Edits to an antibody Fv against a Mut7-C RNAse domain-containing protein

Target, a Mut7-C RNAse domain-containing protein from Pseudomonadota: MSTLPASEADARRLLCDEMLVGLARWLRAAGHDATTPVRGEPDQRLIARAAVQDRLFVTRDRPILKHRAAAGLVVVLESDDLDRQAAELRERLRLDWLAAPFSRCLVCNVPVDEAGPEDVGRIPEQARALPGPFRVCPECDRVYWPGSHERRMRARLETWATS

Starting Fv, numbered sequentially along each chain: VH: QVQLQQPGAELVKPGASVKLSCKASGYTFTISSMNWVKQRPGQGLEWIGNIFPNIGLTNYNEKFKRKATLTVDTSSSTAYMQLSSLTSDDSAVYYCVRFPFGSQPYFYWGQGTLVTVSA VL: DIVMTQAAPSVSVTPGESVSISCRSSKSLANSNGVAELYWFLQRPGQSPQLLIYRGRSRLSGVPDRFSGSGSGTAFTLRISRVEAEDVGVYYCLQLWYAPVTFGAGTKLELK

A model of the two together, with the target as the first chain:
């Protein structure tokens, strides 16, 4: 029996700079563990956190490369455009934009659970008719379902996985 | 199955050095850091540091920076910790530990190596 | 360094009764998403530590539901209902939000 999921080598743990919160949500949509800093944390603390949490620190701040520990832990993105940032991550890190789509809460960054009947009862009536899967965040109770929003997000992830 | 294999015991003399091994299997060794933890008998746990096998980058708890040296051999999927200038305070169980990686919350611990520093 | 304090070095409990073990941190362990980066381990005699609770309150698959974690910020509790003989050992909390990684000093659970 395998002790590792087939995609574990493709799933990443990242720390995204304060300016990259939007990118972090997309990384979570793809199944990656992407955290962000608490407001006002200095760069040295973020690098140290990345090191102990086994994370790559993704930022646009080039001066951070002056820290000795930054080599190999830090990825400085060149673009402020989301699609180009996604391409940079795929090319430089071989990041899989379809590693485990919609397996994590977009807000809490924790894995989602299978939704129960009580959870499904909290979503719009027309969404309840969908075939599923329905997922719930164990931290904030948000329910996720395969509606038009998720379909649009999946289409974008698919574009990033092939471009 | 992720497994971390450590020798059970090492008997060493004061002032000497010892190199502890941790052989990983069941996953791609280079995807995650390897951590080392000290536990004196009947006492608590202390994080020593970690190493990223793909690049050799090390991070040490300041308390251990002059005591421990972390290395890896990626061809054999083995992590090493060398302890130098051994004293009785270094007598402890030393664990290698893989911290959570990817979407999984698991810690994977070796069985620990008991280092005994004795004349 | 973040200090993790487990005020009780040991607790004694009659089998079948419940016990709580506390852990406090010198700084908030809530990450940017409000989730605690706190972990509870049990180390049985002669064994390596094993994870029970992650993210402050999430029970690892295979851990009995009589184990539960609660708390937030700087104060955390591990509750063990209907204590059994197999629960004997030392319980540690661990924080993984700050470097260096730090553990509590441990709380030994003994049966009366």

All structures and binding outcomes here come from computed models of the complex, not from measurement.

1. Problem: Predict the outcome of VH Ser103 to Arg, in CDR-H3, on complex formation with the target. Solution: Complex formation is predicted to be favoured. Serine only grazes target Arg104, whereas arginine lies against target Ser7 and Ala11 and hydrogen-bonds to the Gly31 backbone. Its longer reach probably explains the gain, though contacts also shift in VL. This variant becomes the parent, the design that edits are made on and compared with.

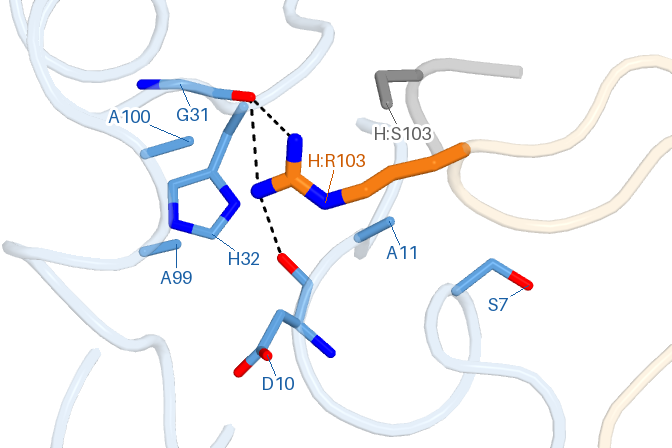
VH Ser103 to Arg near target Ser7, Ala11 and Gly31, with the old side chain gray, the new one orange and target residues blue. Dashes in these pictures mark polar contacts in a single prediction; the text follows the consensus of the predictions, so the two can differ.

2. Problem: Would VH Phe101 to Tyr, in CDR-H3, make the binder better? Solution: Probably not; predicted binding looks unchanged. Both rings rest on target Asp54, and tyrosine also reaches target Arg12. VH Ser33 loses a hydrogen bond to Asp54, which may offset the added contact. The parent keeps Phe101.

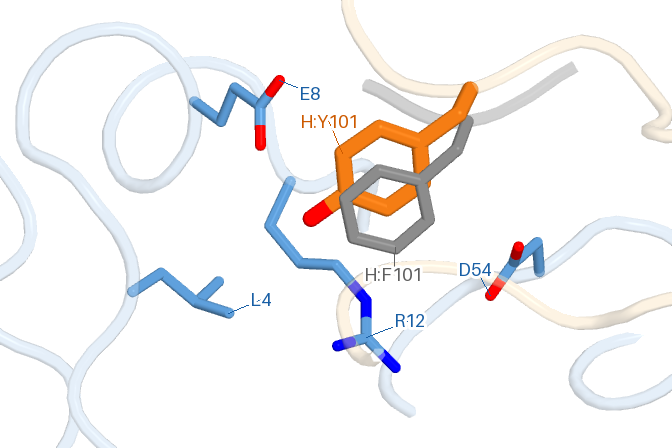
VH Phe101 to Tyr beside target Arg12 and Asp54.

3. Problem: Is it true that VL Arg57 to Gly, in CDR-L2, would leave binding unaffected? Solution: No, predicted binding drops sharply. Arginine forms a salt bridge with target Glu139 and a hydrogen bond to the Pro138 backbone, and glycine replaces neither. VH Ser33 and Phe101 also lose contacts with target Asp54, suggesting that this arginine helps position the whole Fv. Arg57 stays.

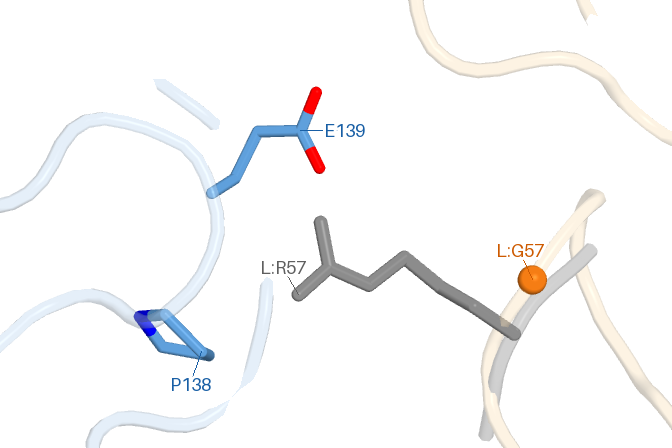
VL Arg57 to Gly beside target Pro138 and Glu139.

4. Problem: Predict the outcome of VH Thr28 to Ile, in CDR-H1, on complex formation. Solution: It is predicted to be essentially unaffected. Threonine brushes target Glu8, while isoleucine packs against it, and VH Phe101 and Gly102 pick up contacts with target Ala11. A hydrophobic group set against a charged residue probably earns little. The edit is not kept.

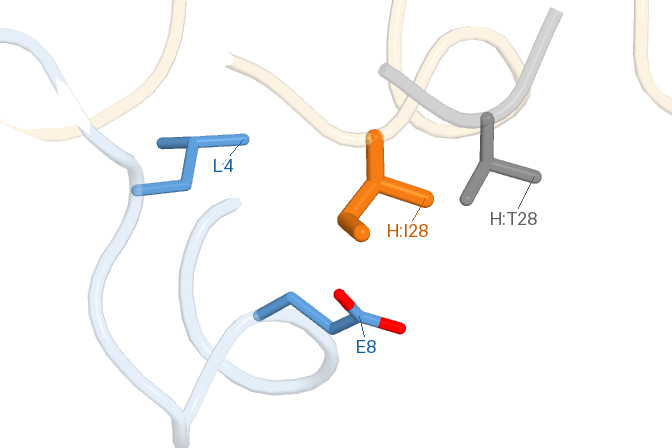
VH Thr28 to Ile near target Leu4 and Glu8.

5. Problem: Would VL Trp97 to Phe, in CDR-L3, make the binder better? Solution: Probably, yes; predicted binding improves. Both residues lie against target Arg49 and hydrogen-bond to it through the backbone, and phenylalanine also meets target Val38. Elsewhere, VH Phe101 gains packing on target Ala11, while VL Ser32 loses it on target Thr36 and Pro37. A side chain less bulky than tryptophan may simply sit more easily here. This variant becomes the parent.

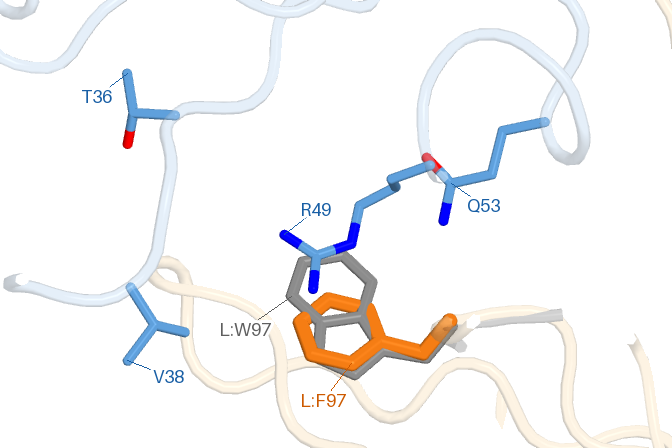
VL Trp97 to Phe beside target Val38 and Arg49.

6. Problem: Is it true that VL Tyr98 to Val, in CDR-L3, would leave binding unaffected? Solution: No, binding is predicted to drop. Tyrosine packs on target Arg45, whereas the shorter valine meets Ala48 instead. Aromatic rings pair well with arginine, and new backbone hydrogen bonds from VL Ser32 and Ala99 apparently cannot make up for that loss. Tyr98 stays.

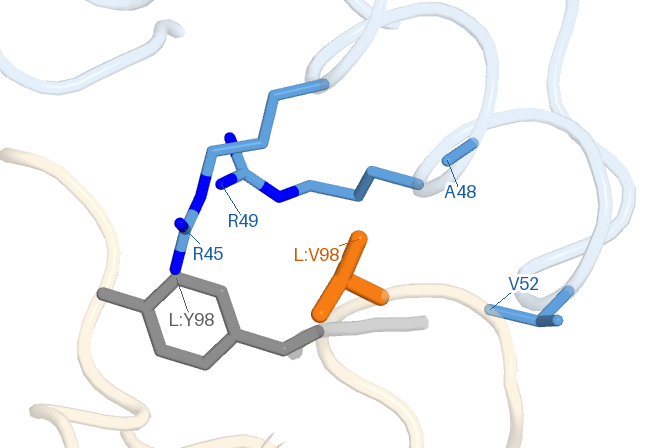
VL Tyr98 to Val near target Arg45 and Ala48.

7. Problem: Predict the outcome of VL Val35 to Ile, in CDR-L1, on complex formation. Solution: No appreciable change is predicted. Both branched side chains sit against target Val110 and Glu139, so the extra carbon finds no new partner. The parent keeps valine.

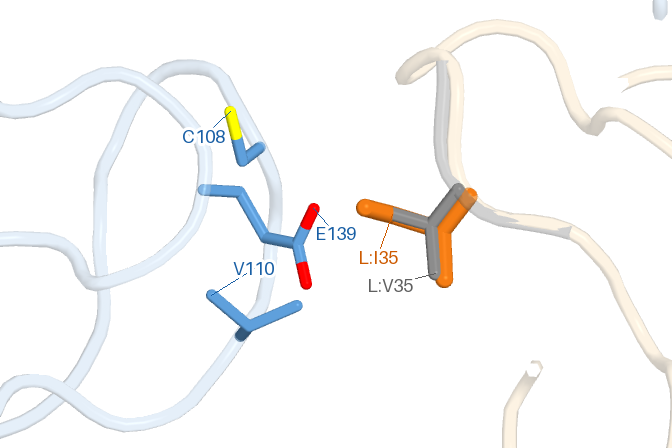
VL Val35 to Ile beside target Val110 and Glu139.

8. Problem: Would VH Ile31 to Asp, in CDR-H1, make the binder better? Solution: Probably not; the prediction is about the same. Isoleucine packs on target Glu8 and makes a backbone hydrogen bond to target Arg12. Aspartate gives up both and puts a negative charge near target Asp10. These contacts do not explain why the edit is tolerated. It is not kept.

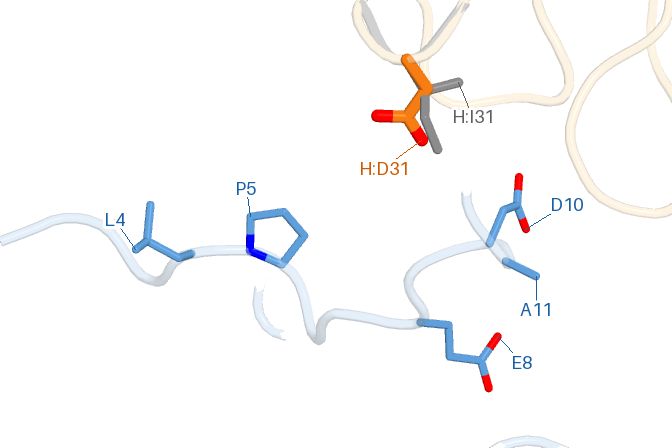
VH Ile31 to Asp near target Glu8 and Asp10.

9. Problem: Is it true that VL Ser58 to Arg, in CDR-L2, would leave binding unaffected? Solution: Yes, predicted binding is essentially unaffected. Serine has no lasting contact, while arginine lies against target Pro138 and forms a salt bridge with Glu139. VL Arg57 already pairs with that glutamate, so a second positive charge may be redundant. Ser58 stays.

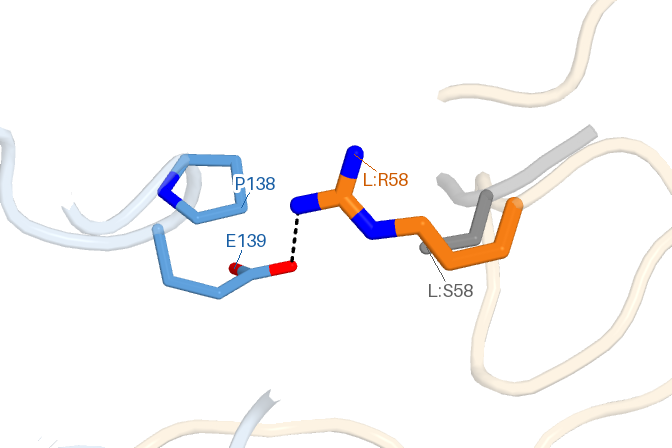
VL Ser58 to Arg beside target Pro138 and Glu139.

10. Problem: Predict the outcome of VH Thr30 to Ser, in CDR-H1, on complex formation. Solution: It is expected to stay about the same. Neither residue keeps in contact with the target, so removing a methyl group has little to act on. The parent is unchanged.

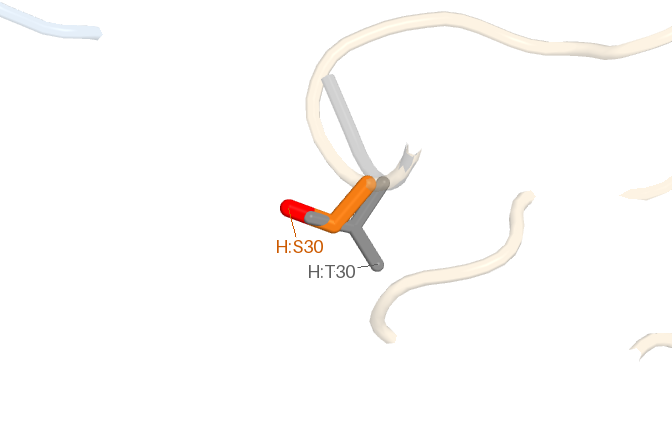
VH Thr30 to Ser, with no target residue close enough to be drawn.

11. Problem: Would VH Phe101 to Pro, in CDR-H3, make the binder better? Solution: Probably not; predicted binding looks worse. In the current parent, phenylalanine packs on target Ala11, Arg12 and Asp54, whereas proline only skims Arg13. VH Ile31 loses its hydrogen bond to target Arg12, and VH Leu57 leaves target Ala69. The cost may lie in the backbone, since a second proline directly after VH Pro100 restricts the loop's shape. The edit is dropped.

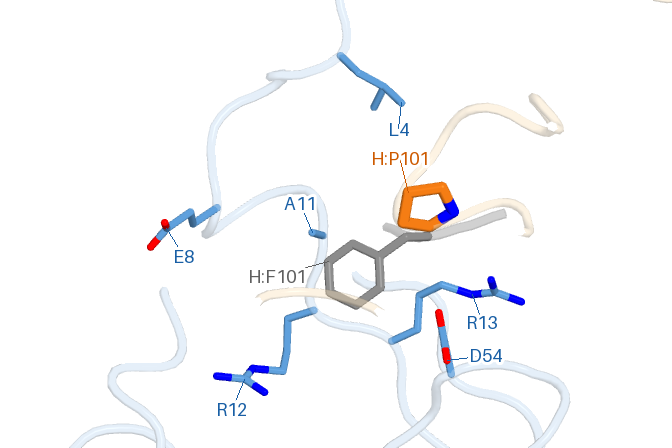
VH Phe101 to Pro near target Ala11, Arg12, Arg13 and Asp54.

12. Problem: Is it true that VL Phe97 to Met, in CDR-L3, would leave binding unaffected? Solution: Yes, the models show little difference. Methionine keeps the packing and backbone hydrogen bond with target Arg49 but misses Val38, while VL Ser32 and Asn33 gain hydrogen bonds to target Thr35. Neither a ring nor the Val38 contact therefore seems essential, which fits a preference for hydrophobic residues smaller than tryptophan. Phe97 stays.

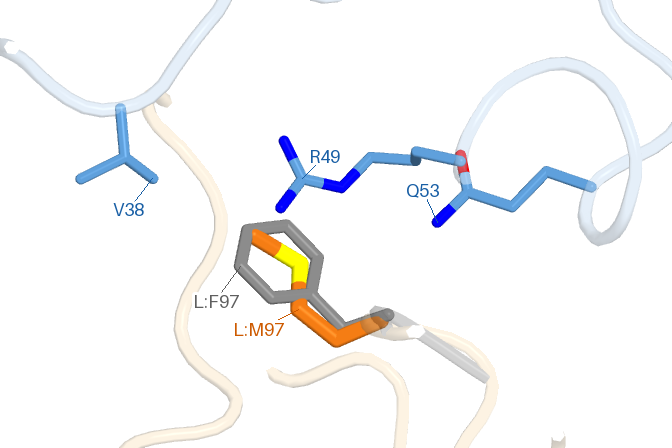
VL Phe97 to Met beside target Val38 and Arg49.

13. Problem: Predict the outcome of VH Ser32 to Thr, in CDR-H1, on complex formation. Solution: Complex formation is predicted to be disfavoured. Serine hardly reaches target Asp54, and threonine hydrogen-bonds to it. However, VH Ser33 loses both its backbone and side-chain hydrogen bonds to Asp54, and VH Ile31 loses its bond to target Arg12. The branched side chain probably nudges the loop out of register. Ser32 stays.

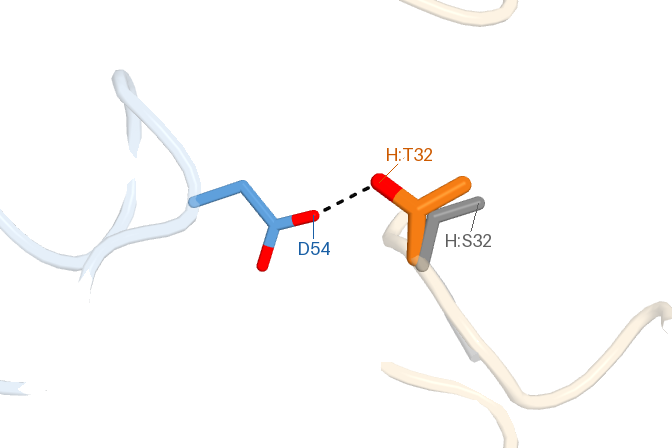
VH Ser32 to Thr beside target Asp54.

14. Problem: Would VH Phe101 to Asp, in CDR-H3, make the binder better? Solution: Probably not; it looks unchanged in the prediction. Aspartate gives up the ring's packing on target Ala11, Arg12 and Asp54 and only grazes Arg13. VH Ile31 and Pro100 lose backbone hydrogen bonds, while VH Phe52 gains packing on target Asp54. Proline sheds the same ring contacts and fares worse, which points to its rigidity as the problem, although nearby target arginines may also favour aspartate's charge. The parent keeps Phe101.

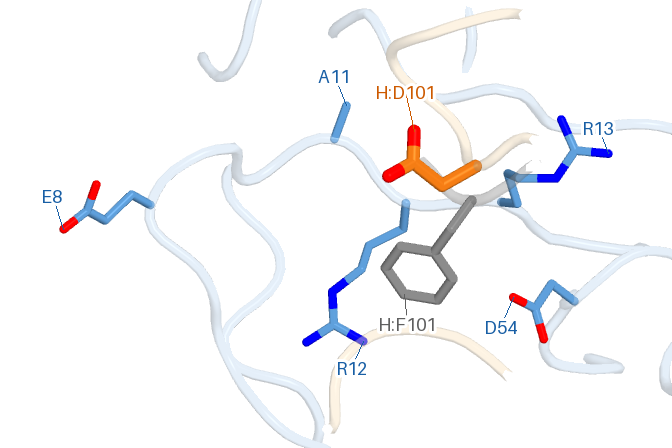
VH Phe101 to Asp near target Ala11, Arg12, Arg13 and Asp54.

15. Problem: Is it true that VL Lys27 to Ala, in CDR-L1, would leave binding unaffected? Solution: Yes, predicted binding is much the same. Lysine sits near the like charge of target Arg45, and alanine has no lasting contact. VH Arg103 also gains a salt bridge with target Asp10. The repulsion is probably weak, as a flexible lysine can turn away. The edit is not kept.

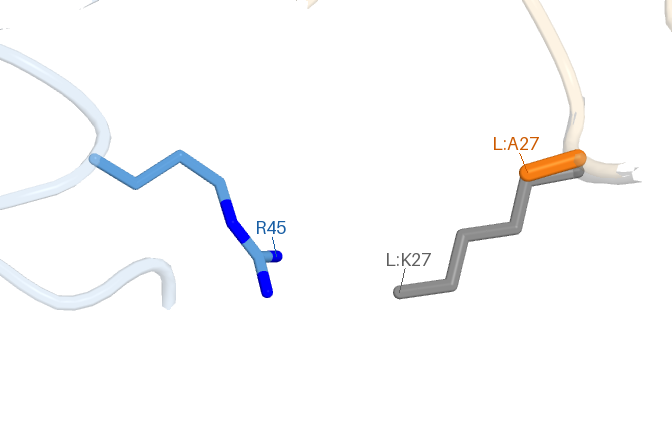
VL Lys27 to Ala near target Arg45.

16. Problem: Predict the outcome of VH Asn50 to Trp, in CDR-H2, on complex formation. Solution: It is predicted to be strongly disfavoured. Asparagine hydrogen-bonds to the backbone of target Ala51, between VH Trp47 and Phe52, which pack on the same stretch of target. With tryptophan, the models settle on no reliable binding arrangement, so its contacts cannot be described. Most likely the large ring has no room. Asn50 stays.

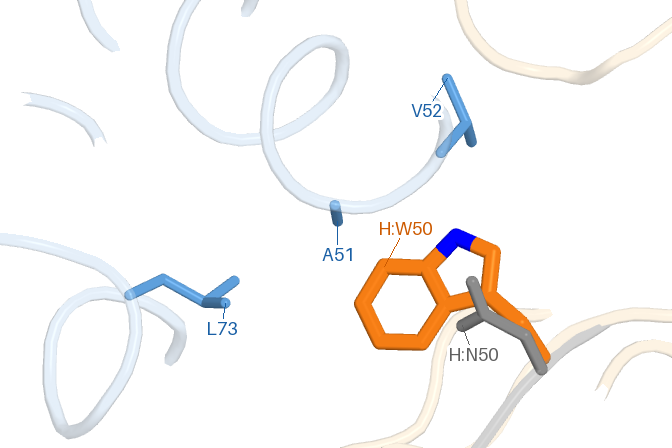
VH Asn50 to Trp, laid onto the parent's pose, beside target Ala51, Val52 and Leu73.

The best design overall is variant 5, which combines VH Ser103 to Arg with VL Trp97 to Phe. It is predicted to bind better than the start, and its interface is modelled with confidence.

Final sequence: VH: QVQLQQPGAELVKPGASVKLSCKASGYTFTISSMNWVKQRPGQGLEWIGNIFPNIGLTNYNEKFKRKATLTVDTSSSTAYMQLSSLTSDDSAVYYCVRFPFGRQPYFYWGQGTLVTVSA VL: DIVMTQAAPSVSVTPGESVSISCRSSKSLANSNGVAELYWFLQRPGQSPQLLIYRGRSRLSGVPDRFSGSGSGTAFTLRISRVEAEDVGVYYCLQLFYAPVTFGAGTKLELK

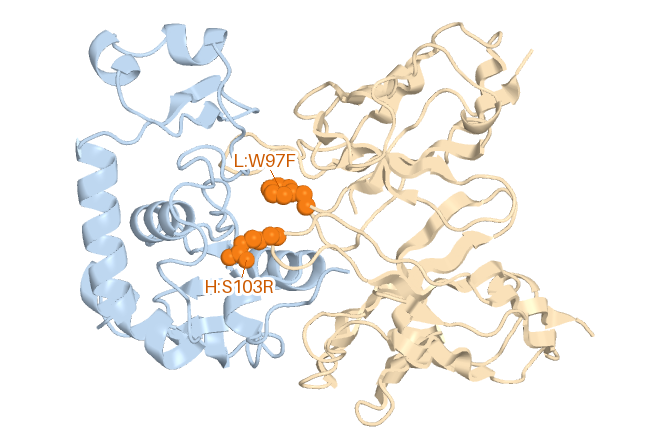
The whole final complex, with the target pale blue, the binder pale orange and the side chains that differ from the start as orange spheres.

The predictions favour a close fit along the target helix from Arg45 to Gln53. That means an aromatic ring at VL 98 against target Arg45, phenylalanine or methionine at VL 97 against Arg49, and a compact hydrogen bond donor, VH Asn50, at the Ala51 backbone. Hydrophobic residues complete this patch in the model: VH Trp47 and VL Val101 on target Val52, and VH Phe52 and Leu57 on target Leu73.

On either side, the predictions favour keeping VL Arg57 paired with target Glu139, and a small VH Ser32 that leaves VH Ser33 bonded to target Asp54. Arginine is preferred to serine at VH 103, although its contacts are not a steady feature of the final model.

The edits to avoid are those predicted to strip an anchor, crowd the interface or disturb a loop: glycine at VL 57, valine at VL 98, tryptophan at VH 50, threonine at VH 32 and proline at VH 101. Extra packing at VH 28, a second salt bridge from VL 58 and removal of the charge at VL 27 bring no predicted gain.